A tyrosine on a helix near the start of the target, a DUF262 domain-containing protein, is the landmark of this site. The starting design, an 84-residue minibinder, packs nonpolar side chains against it and offers it a backbone hydrogen bond.

Target sequence: MIEASMEKELQLKADEQIKAYSKKIDFYTSEYTVEILAQKVRAGEYTVPAYQREYTWDEPRKCKFIESLIIGLPIPFVFFWMNDDTGKLEIVDGSQRLRTIEEYFNNRLTLDGLERLDLLNGTRFEDLPLARQRKILNKSVMTPTY

Starting binder: SPRYKMSPEQYDELYEDKAPYFKNDPDMQKVMKKLVDAAKGSNLDEFAKAVGKFSKKELELMLKYKDNPPYVAFMLTIIFALKN

Predicted starting complex, target first:
């Protein structure tokens, strides 16, 4: 009886946590092309919070992300928070995705270890035919801001 | 809208992106994997019901990290996707 009551209390708190996060989602959603995102990242327009700097992607993870982007698989959203004091966007989630986009489209990532697009191994963005470059640059990322 | 729905591959990418922040707590990594699996092909109501069936230890871990920024970002991503 007491253990069942304690378990029900935990279930209610977990439900309240989900509801609280749901209420925090008051998004103004933007959609940016990877070309624009690469430019904004290089220009330093986004603030990277300290906790995201602790874990950087290795090269295989970066390459896997670029492969997903080229194939057209859905990629995770990049979430921003508007800092009312500075007017700058802070990255809530997605700093490594943004960094990888900037690196690839500025020719600082050579693809390696790709399983689906194995013919692209050993290439950089600039090595692709121009038609393919244009198609990739027009890929979009959803960027909710709250 | 279909543009806000996450595919199973996107949920896996989210797990891979966030799990390293919890490398020193393997039980929390397991909870995060269960959360992603519960979200795949689901909606917010179904997700909440599935989470309600988590074990006492799993629920305690969710509460332990409720204000942890990487966990908050992880959950906001899931819930944003499930509301669409």
């Amino acid at each position: 009886m007491i253990e069942a009551s304690m378990e029900k209390e935990l279930q209610l708190k977990a439900d309240e946590q989900i509801k609280a996060y749901s209420k925090k989602i008051d998004f103004y959603t933007s959609e940016y092309t990877v070309e624009i995102l690469a430019q904004k990242v290089r220009a330093g327009e986004y603030t990277v919070p300290a906790y995201q700097r602790e874990y950087t992607w290795d090269e295989p993870r970066k390459c896997k992300f670029i492969e997903s982007l080229i194939i057209g698989l859905p990629i995770p959203f990049v979430f921003f928070w508007m800092n009312d004091d500075t007017g700058k966007l802070e990255i809530v989630d997605g700093s490594q995705r943004l960094r990888t986009i900037e690196e690839y489209f500025n020719n600082r990532l050579t693809l390696d270890g790709l399983e689906r697009l194995d013919l692209l191994n050993g290439t950089r963005f600039e090595d692709l035919p121009l038609a393919r470059q244009r198609k990739i640059l027009n890929k979009s990322v959803m960027t909710p801001t709250y | 809208s279909p543009r806000y729905k996450m595919s199973p591959e996107q949920y896996d990418e989210l797990y891979e992106d966030k799990a390293p922040y919890f490398k020193n707590d393997p039980d929390m990594q397991k909870v995060m994997k269960k959360l992603v699996d519960a979200a795949k092909g689901s909606n917010l109501d179904e997700f909440a019901k599935a989470v309600g069936k988590f074990s006492k230890k799993e629920l305690e871990l969710m509460l332990k990290y409720k204000d942890n920024p990487p966990y908050v970002a992880f959950m906001l991503t899931i819930i944003f996707a499930l509301k669409n």

That tyrosine is target Y21. Binder helices 3 and 4 lie against the helix that carries it, while helix 5 covers both the tyrosine and a hydrophobic patch including target I25, F27, F77 and F79. Binder helix 1 meets target Y51, Y55 and D93.

Every structure here, and every gain, loss or tie, is computed rather than measured. Each step makes substitutions in the baseline, the best binder so far, and is compared with it. Substitutions carry forward only when the baseline is replaced.

## Step 1: Helix 5

What does Y71W/L76I do to the starting design?

Result: The variant is a far poorer predicted binder. Binder Y71 hydrogen-bonds to target Q17, and binder L76 nestles among target Y21, I25, F79 and Y146. A larger ring or a differently branched side chain may fit badly, but the variant cannot be placed reliably, so its contacts are unknown.

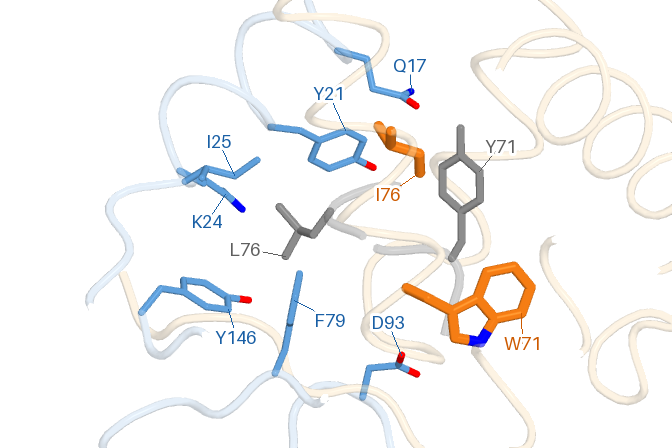
Y71W/L76I overlaid on the earlier pose near target Q17, Y21, I25 and F79, with old side chains gray, new ones orange and target residues blue. In every panel, a dashed line is a polar contact in that particular model; some don't hold up in repeat predictions, and the text doesn't count them.

## Step 2: Helices 1 and 5

How does E16R/P70V/K83H fare?

Result: It is expected to hurt. In the baseline, binder E16 has no steady partner, binder P70 rests on target Y51, and binder K83 hydrogen-bonds to target S22. Histidine may lack lysine's reach, though there is no dependable model of the new complex to check.

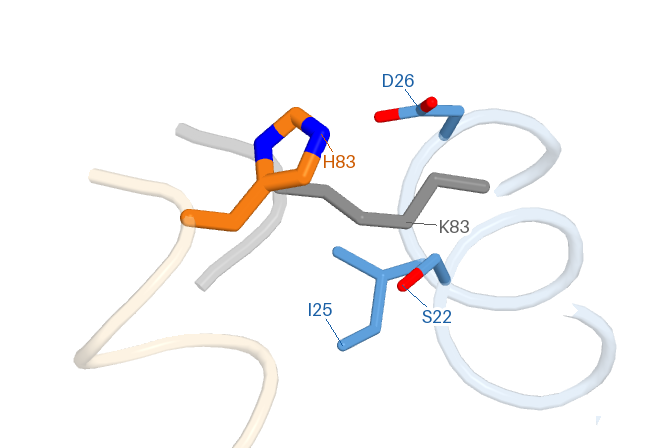
K83H beside target S22, I25 and D26.

## Step 3: Two hydrogen-bonding side chains

Is Y71M/K83H expected to help or hurt?

Result: It is expected to hurt badly. Methionine cannot reproduce the tyrosine hydroxyl's bond to target Q17, and the bonds to target S22 are again at risk. With the new arrangement uncertain, either loss could be responsible.

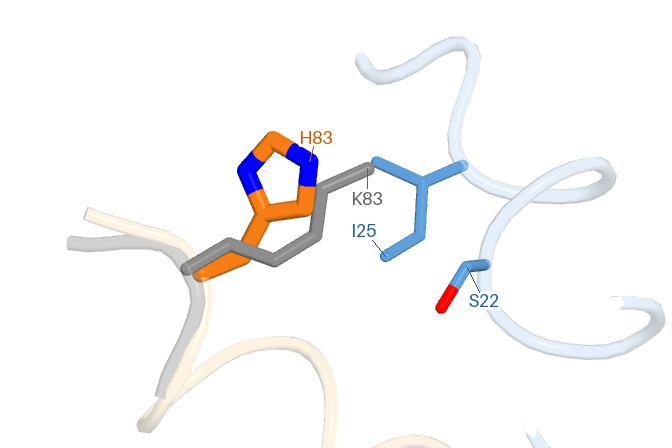
K83H with target S22 and I25.

## Step 4: The N-terminal loop and helix 4

What follows from R3F/Y4F/L59Q?

Result: A poorer predicted binder emerges, with no clear position on the target. Phenylalanine cannot keep binder R3's salt bridge to target E31, and glutamine puts a polar group where binder L59 meets target L10 and Q11. Binder Y4, which lies against target T29 and M142, loses only its hydroxyl, and its share of the effect is unknown.

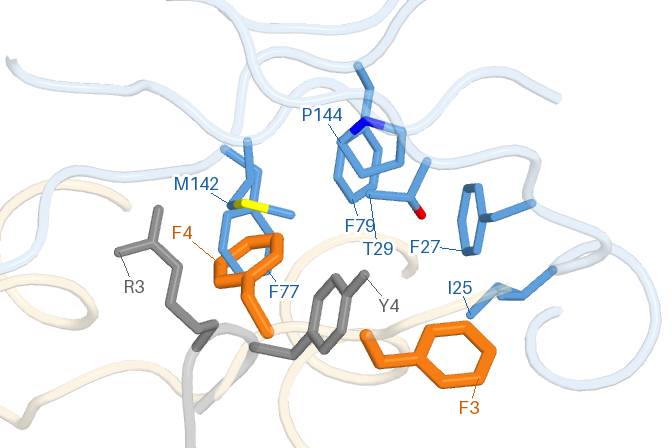
R3F/Y4F overlaid on the earlier pose near target F27, T29, F77 and M142.

## Step 5: Around target I18

What is the effect of the larger side chains in A48I/M62Y?

Result: The pair is expected to hurt. Binder I48 leans on target I18, which alanine only grazes. Binder M62's backbone hydrogen bond to target Q17 gives way to one between Y62 and the backbone of target A14, with the ring against target A14, Q17 and I18. Binder Y71 also loses its hold on target Q17, suggesting that the new ring displaces a more useful interaction.

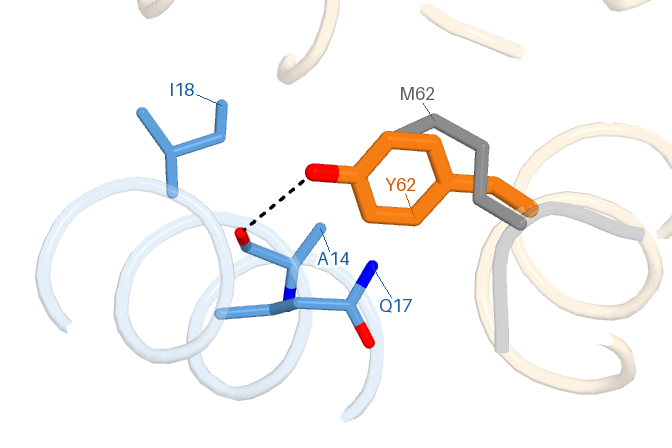
M62Y among target A14, Q17 and I18.

## Step 6: Helices 4 and 5

How does L59Y/P69A/L76F compare with the baseline?

Result: It is a poorer predicted binder. Rings replace the leucines facing target L10 and Y21, and alanine replaces a proline resting on target Y51. The modelled complex is too uncertain to show which change matters.

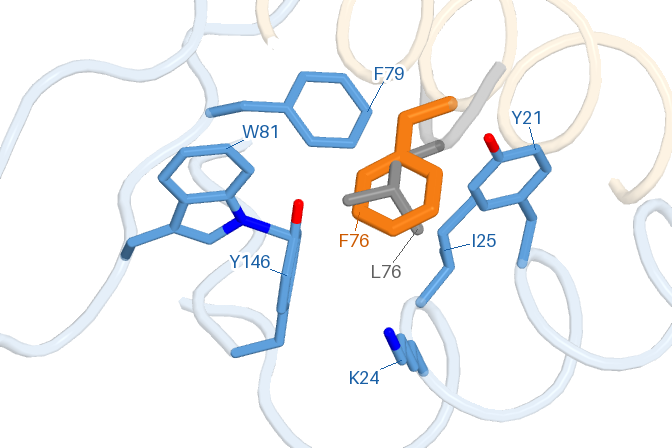
L76F with target Y21, I25, F79 and Y146.

## Step 7: Three separate regions

What happens with Y4F/E16D/L63K?

Result: This combination is expected to hurt greatly. Binder L63 lies along target K13, so a lysine there might be repelled. Binder E16 has no lasting contact to lose, while Y4F alters the ring beside target T29 and M142. No trustworthy structure is available to separate these effects.

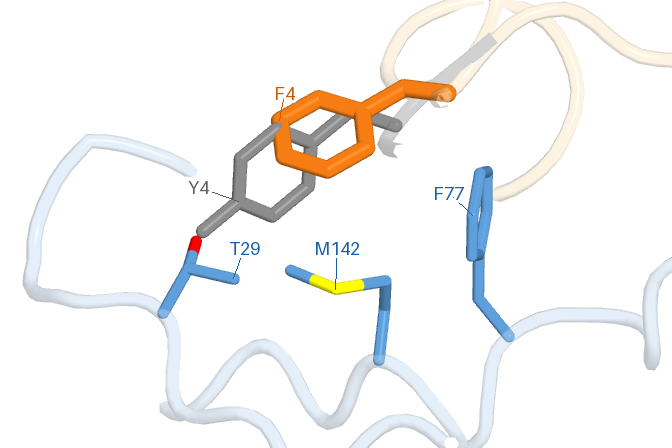
Y4F near target T29, F77 and M142.

## Step 8: Helices 1 and 3

Where does E13K/Y21F/A48L leave the design?

Result: Predicted binding is about the same, and the baseline stays. Binder K13 gives up glutamate's salt bridge to target R61, and binder F21 keeps target Y51 and Y55 but loses Q52. Binder L48 adds packing against target D15 and I18, so gains and losses may cancel.

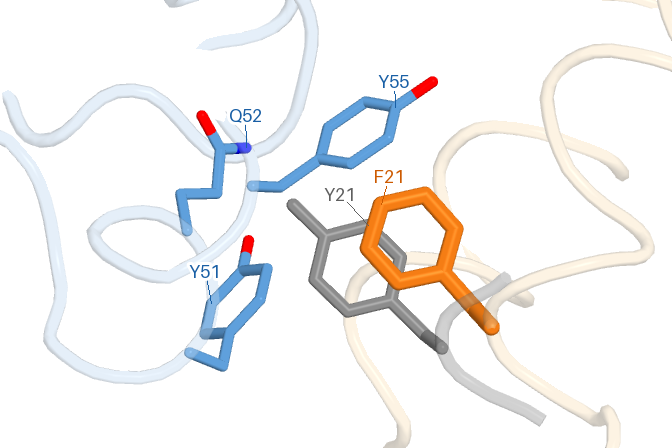
Y21F beside target Y51, Q52 and Y55.

## Step 9: Two added charges

What comes of A48R/L63E?

Result: The variant is a better predicted binder and becomes the baseline. Unlike alanine, binder R48 forms a salt bridge with target D15 and stretches along target I18 and K19. Binder E63 only skims target K13, where leucine packs. Arginine's long stem and charged tip are thus the likelier source of the gain, despite the like charge of target K19, though neither substitution is tested alone.

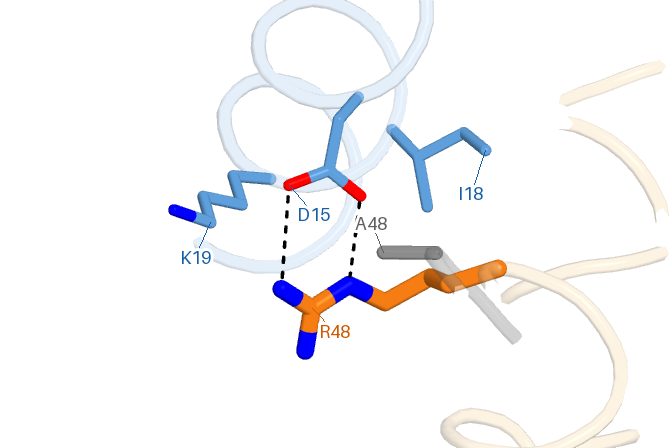
A48R with target D15, I18 and K19.

## Step 10: The N-terminal loop and helix 5

How does the new baseline respond to Y4F/P69Y?

Result: The pair makes a much poorer predicted binder, whose placement is unresolved. In the baseline, binder Y4 touches target F77 and M142, and binder P69 touches target Y51. Tyrosine may be a poor stand-in for a compact, rigid proline at the start of helix 5.

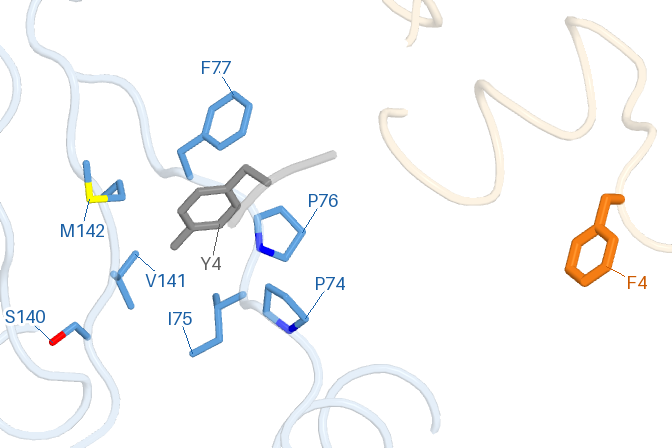
Y4F overlaid on the earlier pose near target P74, P76, F77 and M142.

## Step 11: A lysine and a glutamate

Does E63K/P70E change the prediction?

Result: Yes, it is expected to hurt. Binder P70's packing on target Y51 is lost, and the new glutamate sits near target D93, where repulsion is plausible. Binder position 63 makes only glancing contact with either charge.

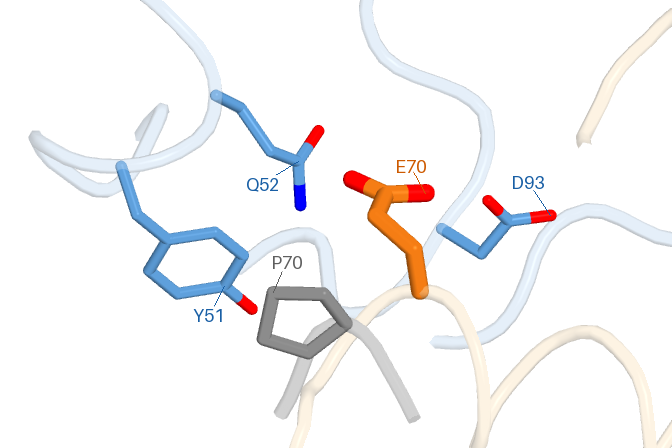
P70E near target Y51, Q52 and D93.

## Step 12: One smaller, one larger

What does K56A/L76F do?

Result: Predicted binding is essentially unchanged, so neither substitution is kept. Binder position 56 only brushes the target before and after. Binder F76 retains leucine's partners, target Y21, I25, F79 and Y146, and adds target K24, suggesting that there is room here for a ring.

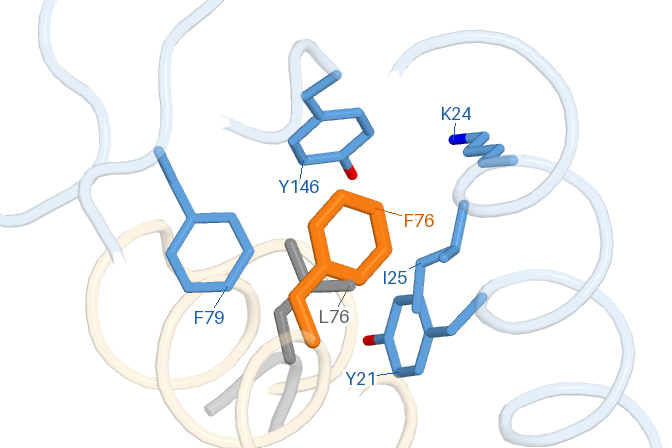
L76F among target Y21, K24, I25, F79 and Y146.

## Step 13: Positions 4, 5 and 63

How does Y4F/K5R/E63L turn out?

Result: It is a far poorer predicted binder, with no reliable pose. Binder K5 has no steady partner, position 4 keeps the ring that faces target F77 and M142, and position 63 regains its original leucine. The known contacts do not explain the drop.

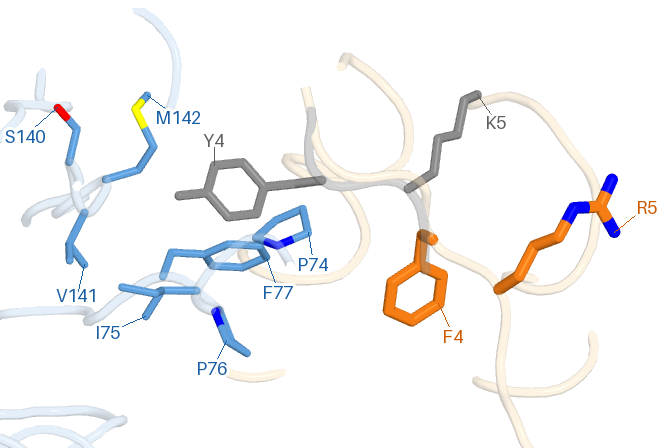
Y4F/K5R overlaid on the earlier pose near target P74, F77 and M142.

## Step 14: Around target Q17

What is the outcome of E63F/Y71E?

Result: It is expected to hurt severely. A bulky ring replaces binder E63 beside target K13 and Q17, while glutamate replaces the tyrosine that both covers and hydrogen-bonds to target Q17. The new contacts are uncertain. Every variant lacking binder Y71 has fared very badly, which implicates that position without isolating it.

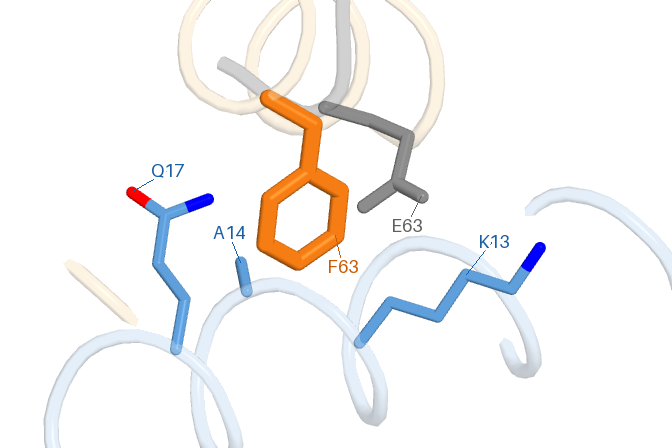
E63F overlaid on the earlier pose near target K13, A14 and Q17.

## Step 15: Around target Y51

Which way does Y21F/P69A move the design?

Result: It becomes a much poorer predicted binder. In the baseline, binder Y21 hydrogen-bonds to the backbone of target Y51, a residue that binder P69 also touches. Removing both hydroxyl and proline may loosen this region, although the variant cannot be positioned with confidence. The tie in step 8 cautions against blaming Y21F alone.

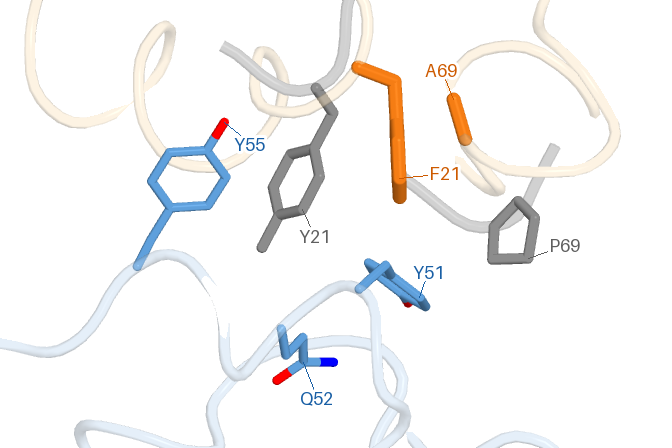
Y21F/P69A overlaid on the earlier pose near target Y51, Q52 and Y55.

## Step 16: Both ends and helix 1

What should be expected of Y4F/K18R/K83Y?

Result: The trio is expected to help, and all three enter the baseline. Binder F4 keeps target F77 and M142 and adds F27, T29 and P144, a largely nonpolar surface suited to phenylalanine. Binder R18 preserves lysine's salt bridge to target D93, and its broader charged group also hydrogen-bonds to target Y51 and the backbone of V92.

These gains apparently outweigh the loss of binder K83's bonds to target S22 and D26, as Y83 scarcely reaches target I25. Y4F also appears in several poorer variants, so any benefit from it may depend on the accompanying substitutions.

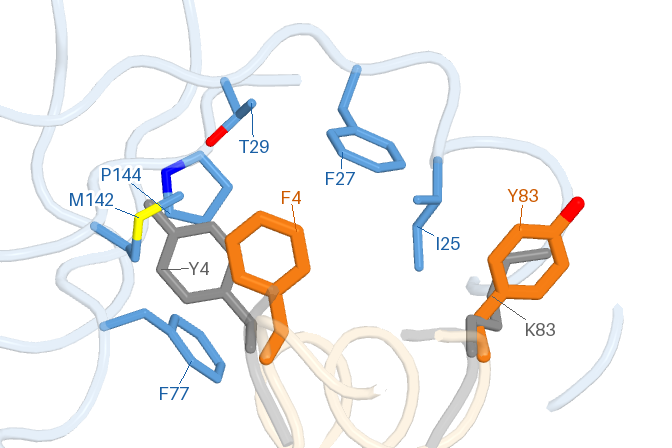
Y4F/K83Y near target I25, F27, F77 and M142, with the old binder overlaid on the new pose.

## Step 17: A loop and helix 5

How does K23P/F80I compare?

Result: This variant is a far poorer predicted binder. Proline loses binder K23's hydrogen bond and packing with target Y55. Binder I80 keeps target I25 and F77 but misses F27, F79 and P144, and binder F4 shifts toward target P74, I75 and P76. The smaller side chain probably underfills the hydrophobic patch, though the proline may contribute too.

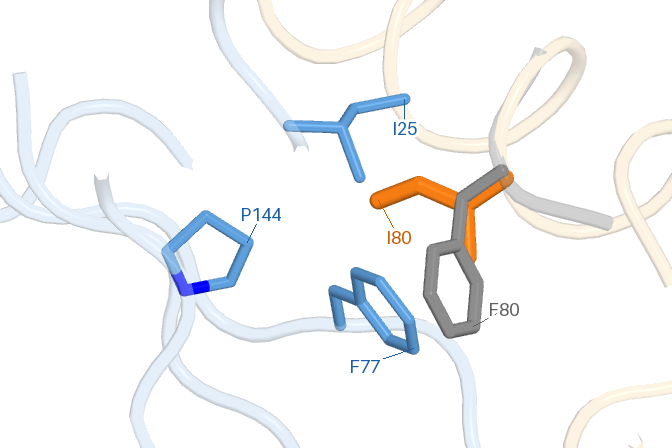
F80I near target I25, F77 and P144, with the old binder overlaid on the new pose.

## Step 18: Helices 1 and 4

What does P20F/E63L bring?

Result: It gives a better predicted binder and a new baseline. Binder F20 covers target E54 as well as Y55, proline's partner, and binder L63 again packs along target K13, presumably on its hydrocarbon stem. Binder D17 gains a hydrogen bond to target Y55, while binder Y21 and K23 lose theirs to the target. Broader packing may explain the gain, but E63L also occurs in step 13 and cannot take the credit alone.

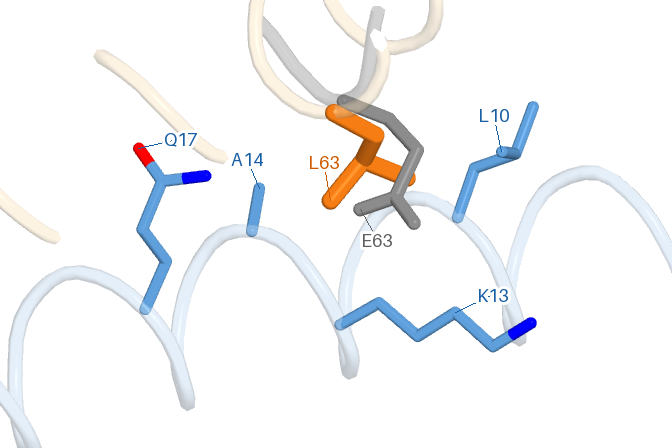
E63L with target L10, K13, A14 and Q17.

## The best design

The step 18 design, carrying Y4F/K18R/P20F/A48R/K83Y, is the best overall and a far better predicted binder than the start.

Final binder: SPRFKMSPEQYDELYEDRAFYFKNDPDMQKVMKKLVDAAKGSNLDEFRKAVGKFSKKELELMLKYKDNPPYVAFMLTIIFALYN

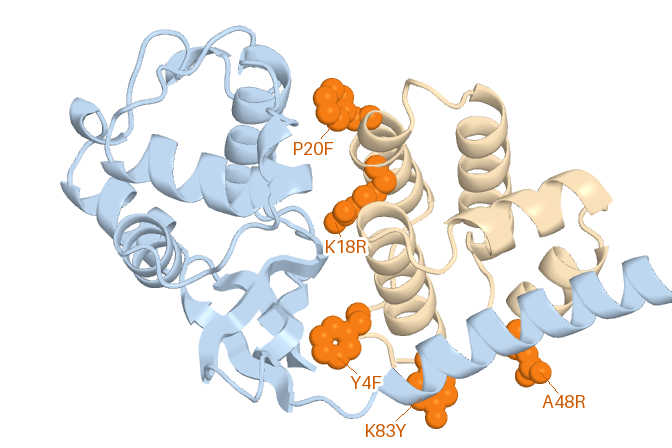
The whole final complex, with the target pale blue, the binder pale orange and side chains that differ from the start as orange spheres.

## What this target wants

Because the substitutions come in groups, preferences at single positions are inferences. The predictions favor broad nonpolar coverage: aromatic rings at binder positions 4 and 80 over target F27, F77 and P144, and binder V72, M75, L76 and I79 around target Y21. Binder position 76 also appears to accept phenylalanine. Rings at binder positions 20 and 21 suit target Y55, and prolines at binder positions 69 and 70 suit target Y51.

Among polar contacts, they favor arginine at binder position 48 facing target D15, arginine at binder position 18 facing target D93, and tyrosine at binder position 71 holding target Q17.

The predictions argue against replacing or crowding binder Y71, shrinking binder F80, or exchanging the helix 5 prolines. They also disfavor an acid at binder position 70, near target D93, and a lysine at binder position 63, near target K13.